Researcher: The target is the phage gp6-like head-tail connector protein from Marinitoga.

Target sequence: MVTIDNIKKIMPDEILDQLASDDVNTTDEVLQELIDNATNFINAIFLDFDENFKDEMIRNYVKKELYLNAGKIEEAQMIQESFNVAISQREKQKTSSAGKISYSSASQVFTNDELEKW

Starting minibinder sequence: DDAFLQILLLALIRLLRAAIKANPGSDFDLEELKQMIQEIVEKAKKNVDAAYDAVEKFSEKLLEYIKNASPKRKERIAKYAESIQKYVKSASQ

Modelled complex:
């Protein structure tokens, strides 16, 4: 399980305050929302992955979203690239002969679903 | 690139959401704005320069919707929009 304290162990508080800036919410409130969203997303698409791998992906997803929140889009892309590579390599290990779940297909559905919520 | 398109879409969605929060009383045409986001992403698959122009047009439209928002909020939205434009421009290299 990923918590605010887990994120604070890998990112200095000063950086978190800069990246999580919001007119209304505190840094911790922003972090908690990002963690909840990332946790729901990762659990929905990686049902049969071990918890340690999922926790790593959740932390990276939160970091990506923090950079996006701050308008640091190239930094977010770098994290997304590493995220995509790690998932692709893990999927090859589990599904190389079966060709089952594809992160790219699930990500496209999730992204389109976000547009539909508007 | 998969990551490029994923991040571009997410950044555009964040920009739209931020603009709505900046001026929630405005009557945003969400169907048109969502269509513009989809068009930007589709253009980015084939022609990054066309995507850049489309992002600029989208940003200008959002800034019009928030023209009555506080100067601080307008500046934040404009800076985020500029970051997306630079991001798209850098991808052409």
């Amino acid at each position: 399980m990923v918590t605010i304290d887990n994120i604070k162990k890998i990112m200095p508080d000063e950086i978190l305050d800069q990246l999580a800036s919001d007119d209304v919410n505190t840094t911790d409130e922003v972090l908690q929302e990002l963690i909840d969203n990332a946790t729901n997303f990762i659990n929905a698409i990686f049902l049969d992955f071990d918890e340690n791998f999922k926790d790593e992906m959740i932390r990276n997803y939160v970091k990506k979203e923090l950079y996006l929140n701050a308008g640091k889009i190239e930094e977010a892309q770098m994290i997304q690239e590493s995220f995509n590579v790690a998932i692709s390599q893990r999927e090859k290990q589990k599904t190389s002969s079966a060709g089952k779940i594809s992160y790219s297909s699930a990500s496209q559905v999730f992204t389109n679903d976000e547009l539909e919520k508007w | 690139d998969d990551a490029f398109l994923q991040i571009l879409l997410l950044a555009l969605i964040r920009l739209l959401r931020a603009a709505i929060k900046a001026n929630p009383g405005s009557d945003f045409d969400l169907e048109e704005l969502k269509q513009m986001i989809q068009e930007i992403v589709e253009k980015a698959k084939k022609n990054v320069d066309a995507a850049y122009d489309a992002v600029e047009k989208f940003s200008e439209k959002l800034l019009e919707y928030i023209k009555n928002a506080s100067p601080k909020r307008k500046e934040r939205i404009a800076k985020y929009a500029e970051s997306i434009q630079k991001y798209v421009k850098s991808a052409s290299q």

Modeller: All structures and binding outcomes here are computed predictions, not measurements.

Researcher: Does changing the binder's Asp1 to Glu make it bind the target better?

Modeller: No, predicted binding stays about the same. Both acidic side chains sit in a loop at the binder's tip with no steady target contact, so the extra length seems to offer nothing. The starting design remains the running best.

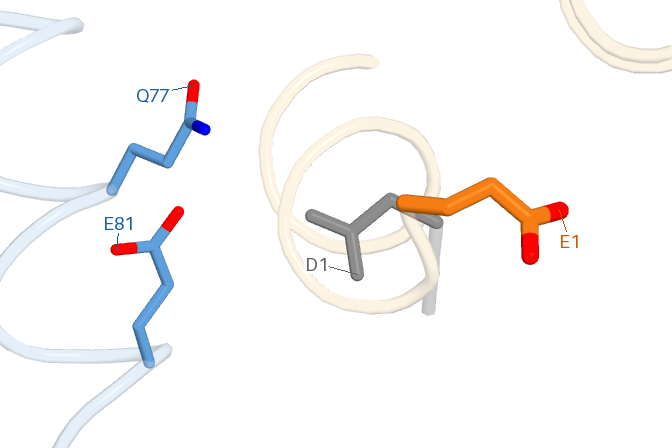
Asp1 to Glu with target Gln77 and Glu81, showing the old side chain in gray, the new one in orange and target residues in blue. In every panel, a dashed line is a polar contact in that particular model; some don't hold up in repeat predictions, and the text doesn't count them.

Researcher: Should I worry that Ile13 to Val might harm binding?

Modeller: No, it is predicted to leave binding much as it is. Ile13, on the binder's first helix, rests against the target's Leu115 and Trp118. The smaller Val keeps only Trp118, apparently at little cost. Ile13 stays.

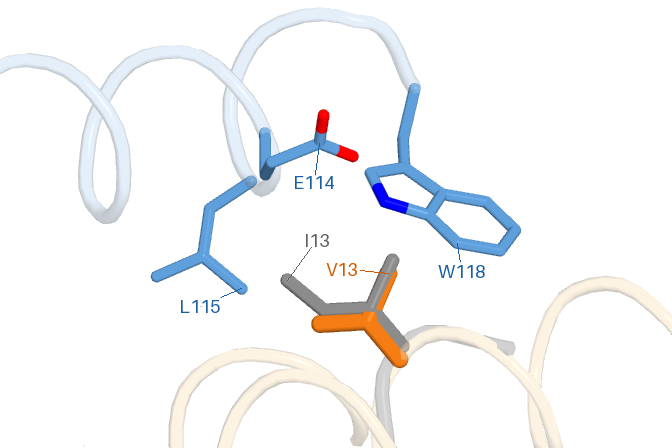
Ile13 to Val with target Glu114, Leu115 and Trp118.

Researcher: Does a variant with Arg14 to Tyr, Leu16 to Met and Lys34 to Arg hold the target more tightly?

Modeller: Seemingly not; its predicted grip loosens, and the edits are dropped. On the first helix, Tyr14 still hydrogen-bonds to the target's Glu65, but lacks arginine's salt bridge to it and hydrogen bond to Asn69. Met16 meets target Trp118 as Leu does. On the second helix, Lys34 bonds to the target backbone at Leu115 and Trp118, whereas Arg merely leans on Trp118. Binder Arg76 also loses its salt bridge to target Asp23. These polar losses may explain the decline, but no edit is isolated.

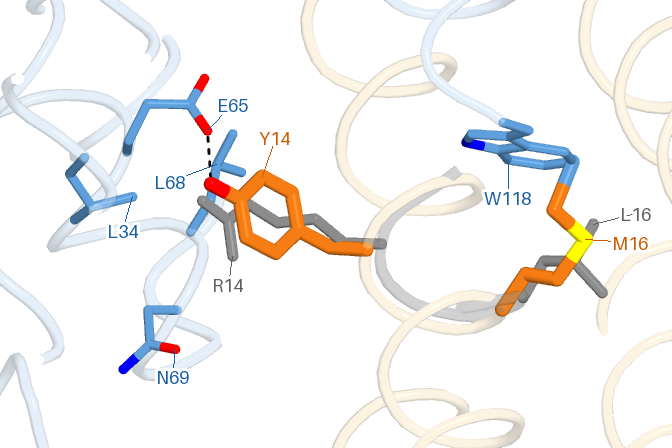
Arg14 to Tyr and Leu16 to Met with target Glu65, Leu68, Asn69 and Trp118.

Researcher: How does Asp1 to Leu fare against the running best?

Modeller: It fares about equally in the prediction and is not kept. The hydrophobic Leu finds no lasting partner either, suggesting that charge at this tip matters little.

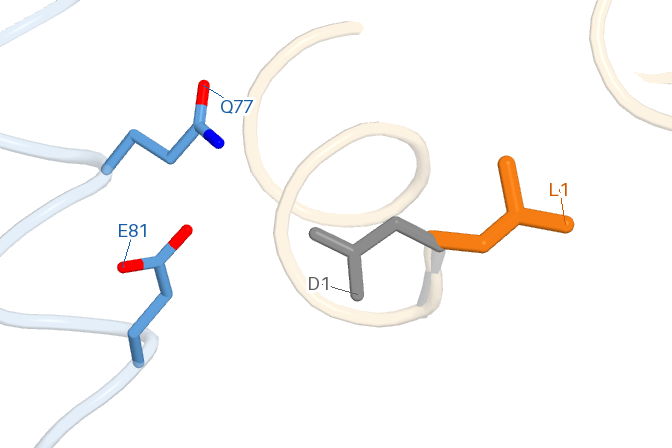
Asp1 to Leu with target Gln77 and Glu81.

Researcher: Consider Asn23 to Ala. Does it raise, lower or preserve binding?

Modeller: It preserves predicted binding. Neither side chain engages the target from this loop. Binder Ile13 and Leu16 lose touch with target Trp118, without evident penalty. The running best is unchanged.

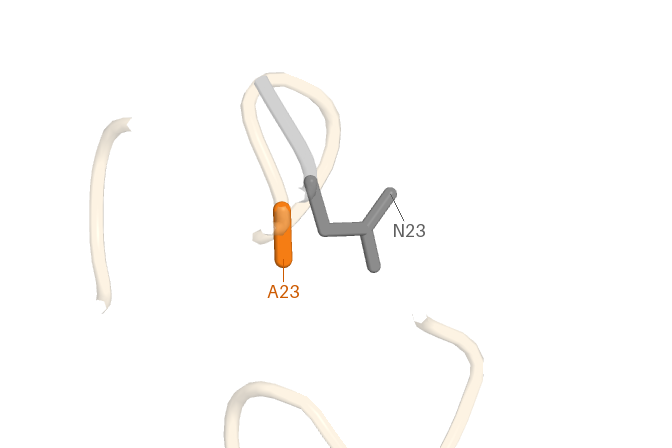
Asn23 to Ala, with no target residue near enough to draw.

Researcher: Do Leu10 to Trp, Ala11 to Tyr and Ile13 to Trp together improve binding?

Modeller: No, predicted binding falls sharply, so none is kept. Along the first helix, Leu10 lies against target Leu68, Ala11 grazes target Leu68 and Ile73, and Ile13 meets target Leu115 and Trp118. Three bulky rings may overcrowd this face, but the variant cannot be placed reliably on the target, so that is only an inference.

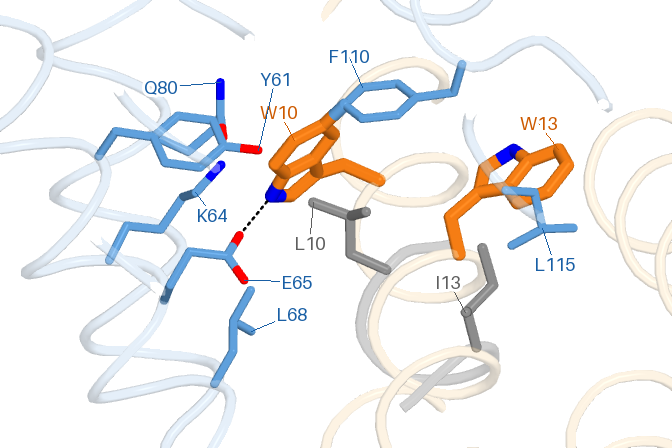
Leu10 to Trp and Ile13 to Trp with target Lys64, Leu68, Phe110 and Leu115.

Researcher: Should I worry about combining Ala11 to Gln, Arg73 to Gln and Ser83 to Ala?

Modeller: Yes, binding is predicted to worsen greatly, with no trustworthy bound arrangement. In the running best, Ala11 and the fourth helix's Ser83 only skim the target around Ile73, and binder Arg73 has no steady contact. Those contacts do not explain the drop, though position 11 may lack room for anything large. All three edits are discarded.

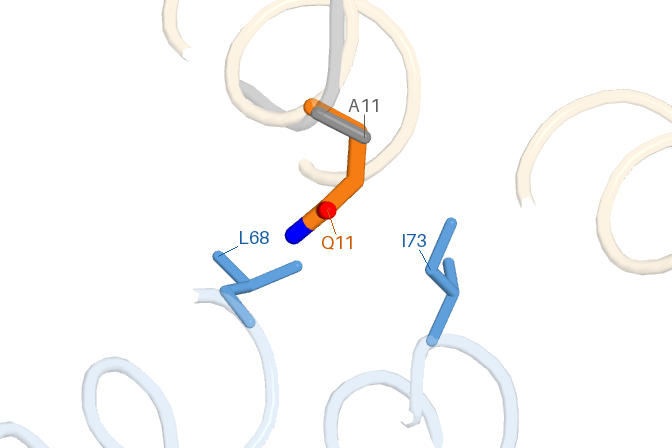
Ala11 to Gln, laid onto the earlier design's pose, with target Leu68 and Ile73.

Researcher: Does the Leu10 to Arg variant hold on more tightly?

Modeller: Seemingly yes; predicted binding improves, and this becomes the running best. Arg10 keeps leucine's contact with target Leu68 and adds a salt bridge to target Glu65. Its hydrocarbon stem and charged tip probably suit a patch where hydrophobic and acidic residues adjoin. That appears to outweigh the nearby positive charge of target Lys64 and a lost hydrogen bond from binder Ser90 to target Glu74.

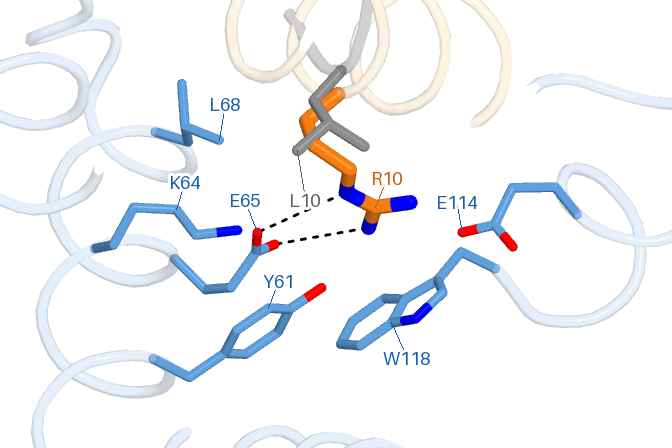
Leu10 to Arg with target Lys64, Glu65, Leu68 and Glu114.

Researcher: How does a variant with Phe4 to Met, Arg10 to Glu and Ile84 to Pro compare with the running best?

Modeller: It fares far worse in the prediction and is set aside. No dependable complex emerges, so the causes are uncertain. Glu10 could repel target Glu65, which Arg attracts. Pro84 could distort the fourth helix where Ile rests on target Ile73. Binder Phe4 only brushes target Gln77, but its part cannot be separated out.

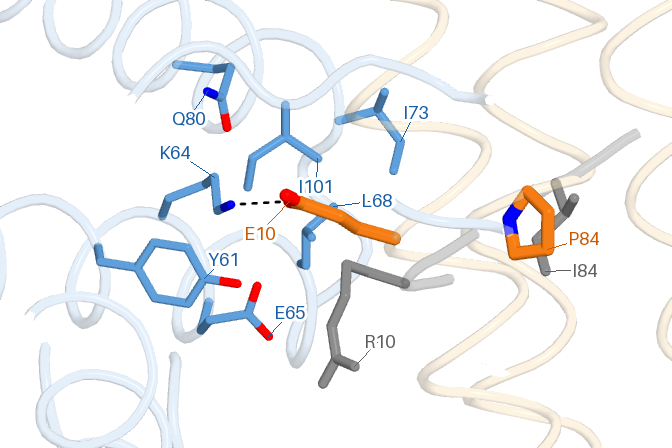
Arg10 to Glu and Ile84 to Pro with target Lys64, Glu65, Leu68 and Ile73.

Researcher: Consider Ala3 to Gly. Does it raise, lower or preserve binding?

Modeller: It lowers predicted binding by a large margin. Early in the first helix, alanine's methyl group nestles against the target's Gln80 and Glu81, while Gly makes only glancing contacts. Losing the side chain probably costs both packing and helix stability, since glycine makes a backbone more flexible. Ala3 stays.

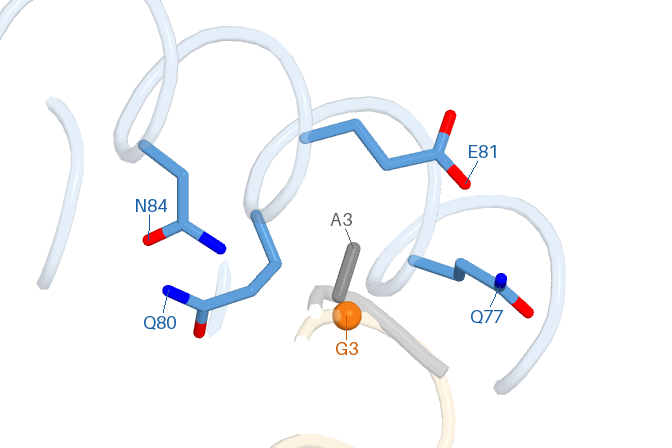
Ala3 to Gly with target Gln77, Gln80, Glu81 and Asn84.

Researcher: Do Leu9 to Phe, Arg10 to His and Arg76 to Tyr make it bind better?

Modeller: No, it is predicted to bind far worse, and none carries forward. The shorter, mostly neutral His10 loses the salt bridge to target Glu65, and Tyr76, on the fourth helix, loses the one to target Asp23. On the first helix, Phe9 meets target Thr111 and Leu115 where Leu meets Phe110. The lost charge pairs are plausible causes, though this trial cannot apportion blame.

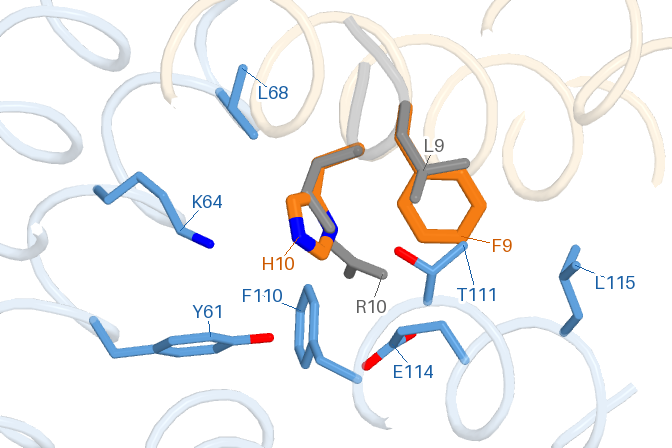
Arg10 to His and Leu9 to Phe with target Leu68, Phe110, Thr111 and Leu115.

Researcher: Is Ala3 to Ser a reason to worry about binding?

Modeller: No, predicted binding hardly moves. Ser trades alanine's packing against target Gln80 and Glu81 for a hydrogen bond to Gln77. Set beside glycine, this suggests that a small side chain suffices, whether polar or not. The running best keeps Ala.

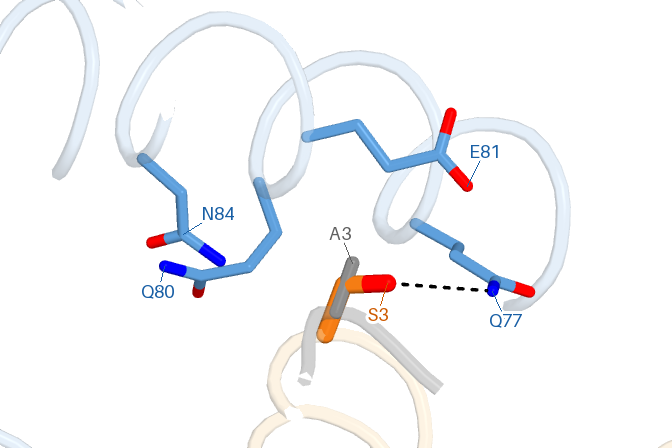
Ala3 to Ser with target Gln77, Gln80, Glu81 and Asn84.

Researcher: Does the Glu42 to Asp variant grip more tightly?

Modeller: Seemingly not; its modelled grip stays similar. Neither acid holds a target contact from this spot on the second helix. A salt bridge appears between binder Lys21 and target Asp22 without clear benefit, and Glu42 stays.

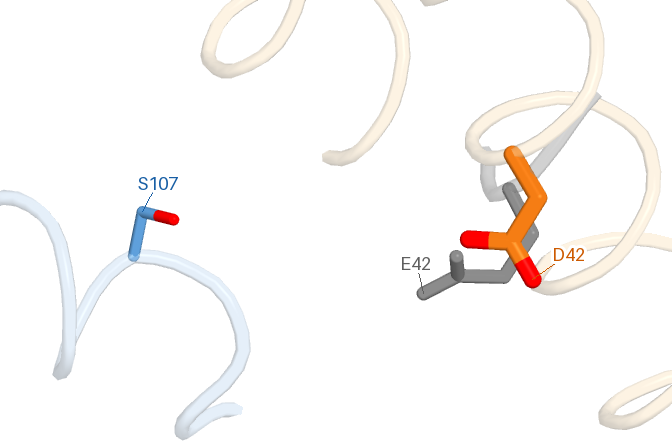
Glu42 to Asp with target Ser107.

Researcher: How does Tyr87 to Trp fare?

Modeller: It fares better in the prediction and joins Arg10 in the running best. From the fourth helix, both rings lie against the target's Ile73, Glu74 and Gln77 and hydrogen-bond to Gln77. The broader indole may cover this patch more fully, but the unchanged partners do not themselves explain the gain.

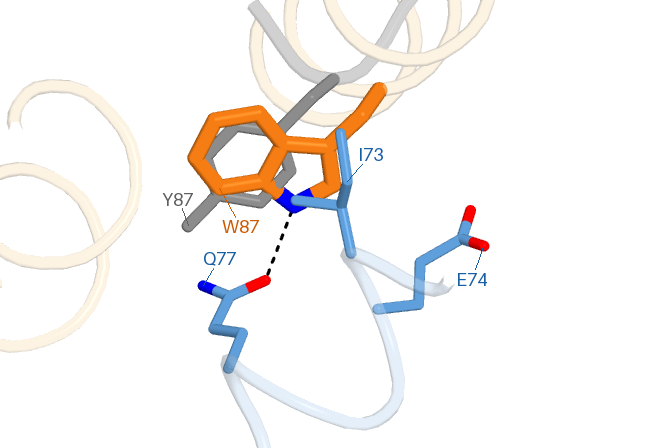
Tyr87 to Trp with target Ile73, Glu74 and Gln77.

Researcher: Consider Ile7 to Gln. Does binding rise, fall or hold?

Modeller: Predicted binding falls steeply, so Ile7 stays. This first-helix residue sits among the target's Lys64, Ala76, Gln77 and Gln80, and with Gln the binder has no reliable placement. A polar amide probably fits poorly where a branched hydrocarbon fills the space, because burying it sacrifices hydrogen bonds to water.

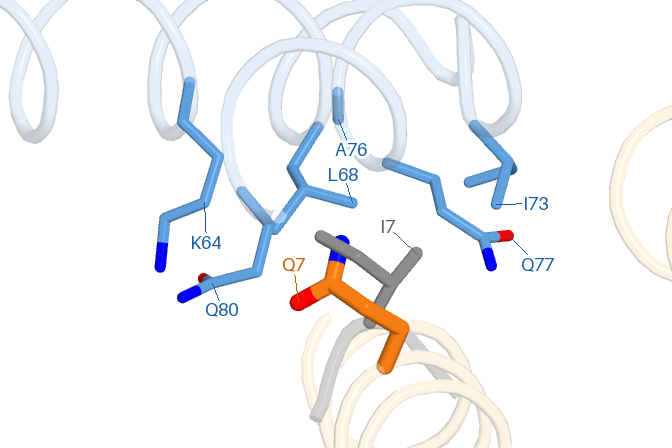
Ile7 to Gln with target Lys64, Leu68, Ala76, Gln77 and Gln80.

Researcher: Do Arg14 to His, Ile20 to Met and Gln85 to Lys improve binding?

Modeller: Yes, predicted binding goes up, and all three enter the running best. His14 gives up the salt bridge to target Glu65 and the hydrogen bond to Asn69, but hydrogen-bonds to Glu65 and fits against it, Leu68 and Asn69. Further along the first helix, Met20 touches target Trp118 as Ile does. Position 85, on the fourth helix, has no steady partner either way. Binder Ile7 and Tyr80 gain contact with target Leu68 and Ile73 respectively, so the fit may be closer overall, though no single edit can take credit.

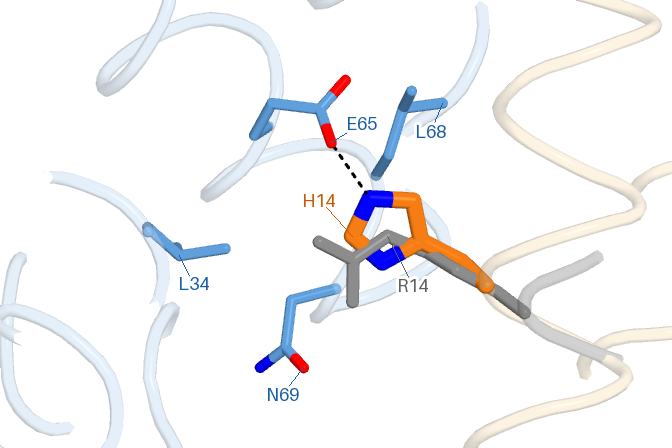
Arg14 to His with target Leu34, Glu65, Leu68 and Asn69.

Researcher: Should I worry that Leu16 to His might hurt binding?

Modeller: No, binding is expected to stay about level. Leu16 rests on target Trp118, while His turns to target Leu115 and hydrogen-bonds to its backbone. It looks like an even trade on this stretch of the first helix, and Leu16 remains.

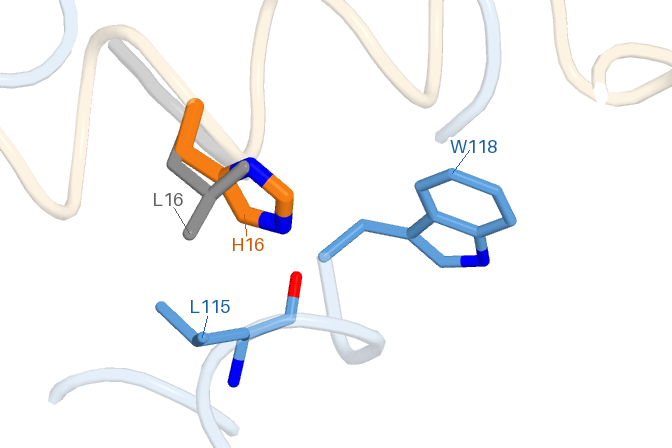
Leu16 to His with target Leu115 and Trp118.

Researcher: Does the Arg76 to Ser variant hold the target more tightly?

Modeller: Seemingly not; its computed grip is similar, and Arg76 stays. Ser loses the salt bridge to target Asp23 and replaces it with nothing, so that pairing appears dispensable. This hints that the earlier drop with Tyr76 involves more than losing that bridge.

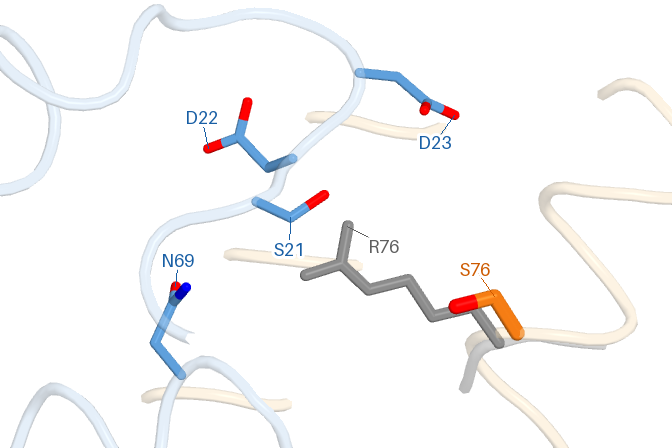
Arg76 to Ser with target Ser21, Asp22, Asp23 and Asn69.

Researcher: How does the combination of Ala3 to Met, Gln6 to Lys and Arg10 to Met fare?

Modeller: It fares far worse in the prediction and is dropped. Met3 keeps alanine's contacts and adds target Asn84, but Lys6, a helical turn away, loses glutamine's hydrogen bonds to target Gln80 and Asn84. Met10 still touches target Leu68 but cannot form the salt bridges Arg now makes with Glu65 and Glu114. Binder Ile7 also loses much of its packing. Together, the edits seem to unseat the first helix.

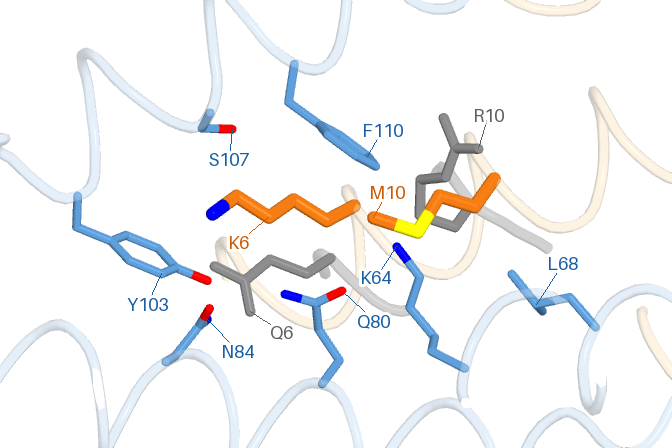
Arg10 to Met and Gln6 to Lys with target Lys64, Leu68, Gln80 and Asn84.

Researcher: Which design is best overall?

Modeller: The one carrying Leu10 to Arg, Arg14 to His, Ile20 to Met, Gln85 to Lys and Tyr87 to Trp. It is predicted to bind far better than the start, with a confidently modelled interface.

Final sequence: DDAFLQILLRALIHLLRAAMKANPGSDFDLEELKQMIQEIVEKAKKNVDAAYDAVEKFSEKLLEYIKNASPKRKERIAKYAESIKKWVKSASQ

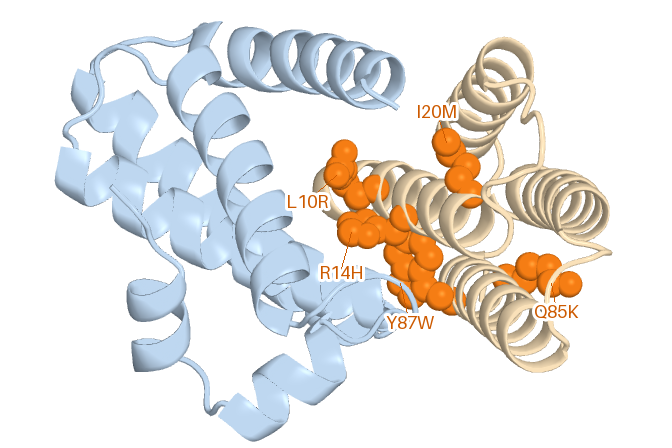
The final complex, with the target pale blue, the binder pale orange and side chains that differ from the start as orange spheres.

Researcher: What does this target want from a binder?

Modeller: The predictions favor an interface led by the binder's first helix. They prefer a small side chain at position 3, hydrophobic Ile at 7, and Arg at 10 to lie against target Leu68 while pairing with Glu65 and Glu114. Hydrogen-bonding Gln6 and His14 also look suitable, though that evidence comes from combined edits. Binder positions 13, 16 and 20 gather around target Trp118 and tolerate some variation.

On the fourth helix, the predictions favor a broad aromatic ring at 87 against target Ile73 and Gln77, with binder Tyr80 and Ile84 also covering Ile73. The edits tried at binder positions 1, 23 and 42, and Ser at 76, make little difference.

The clearest things to avoid are Gly at 3 and polar Gln at 7. With less certainty, since they come only in combinations, the predictions also argue against large residues at 11, Pro at 84 and giving up Arg at 10.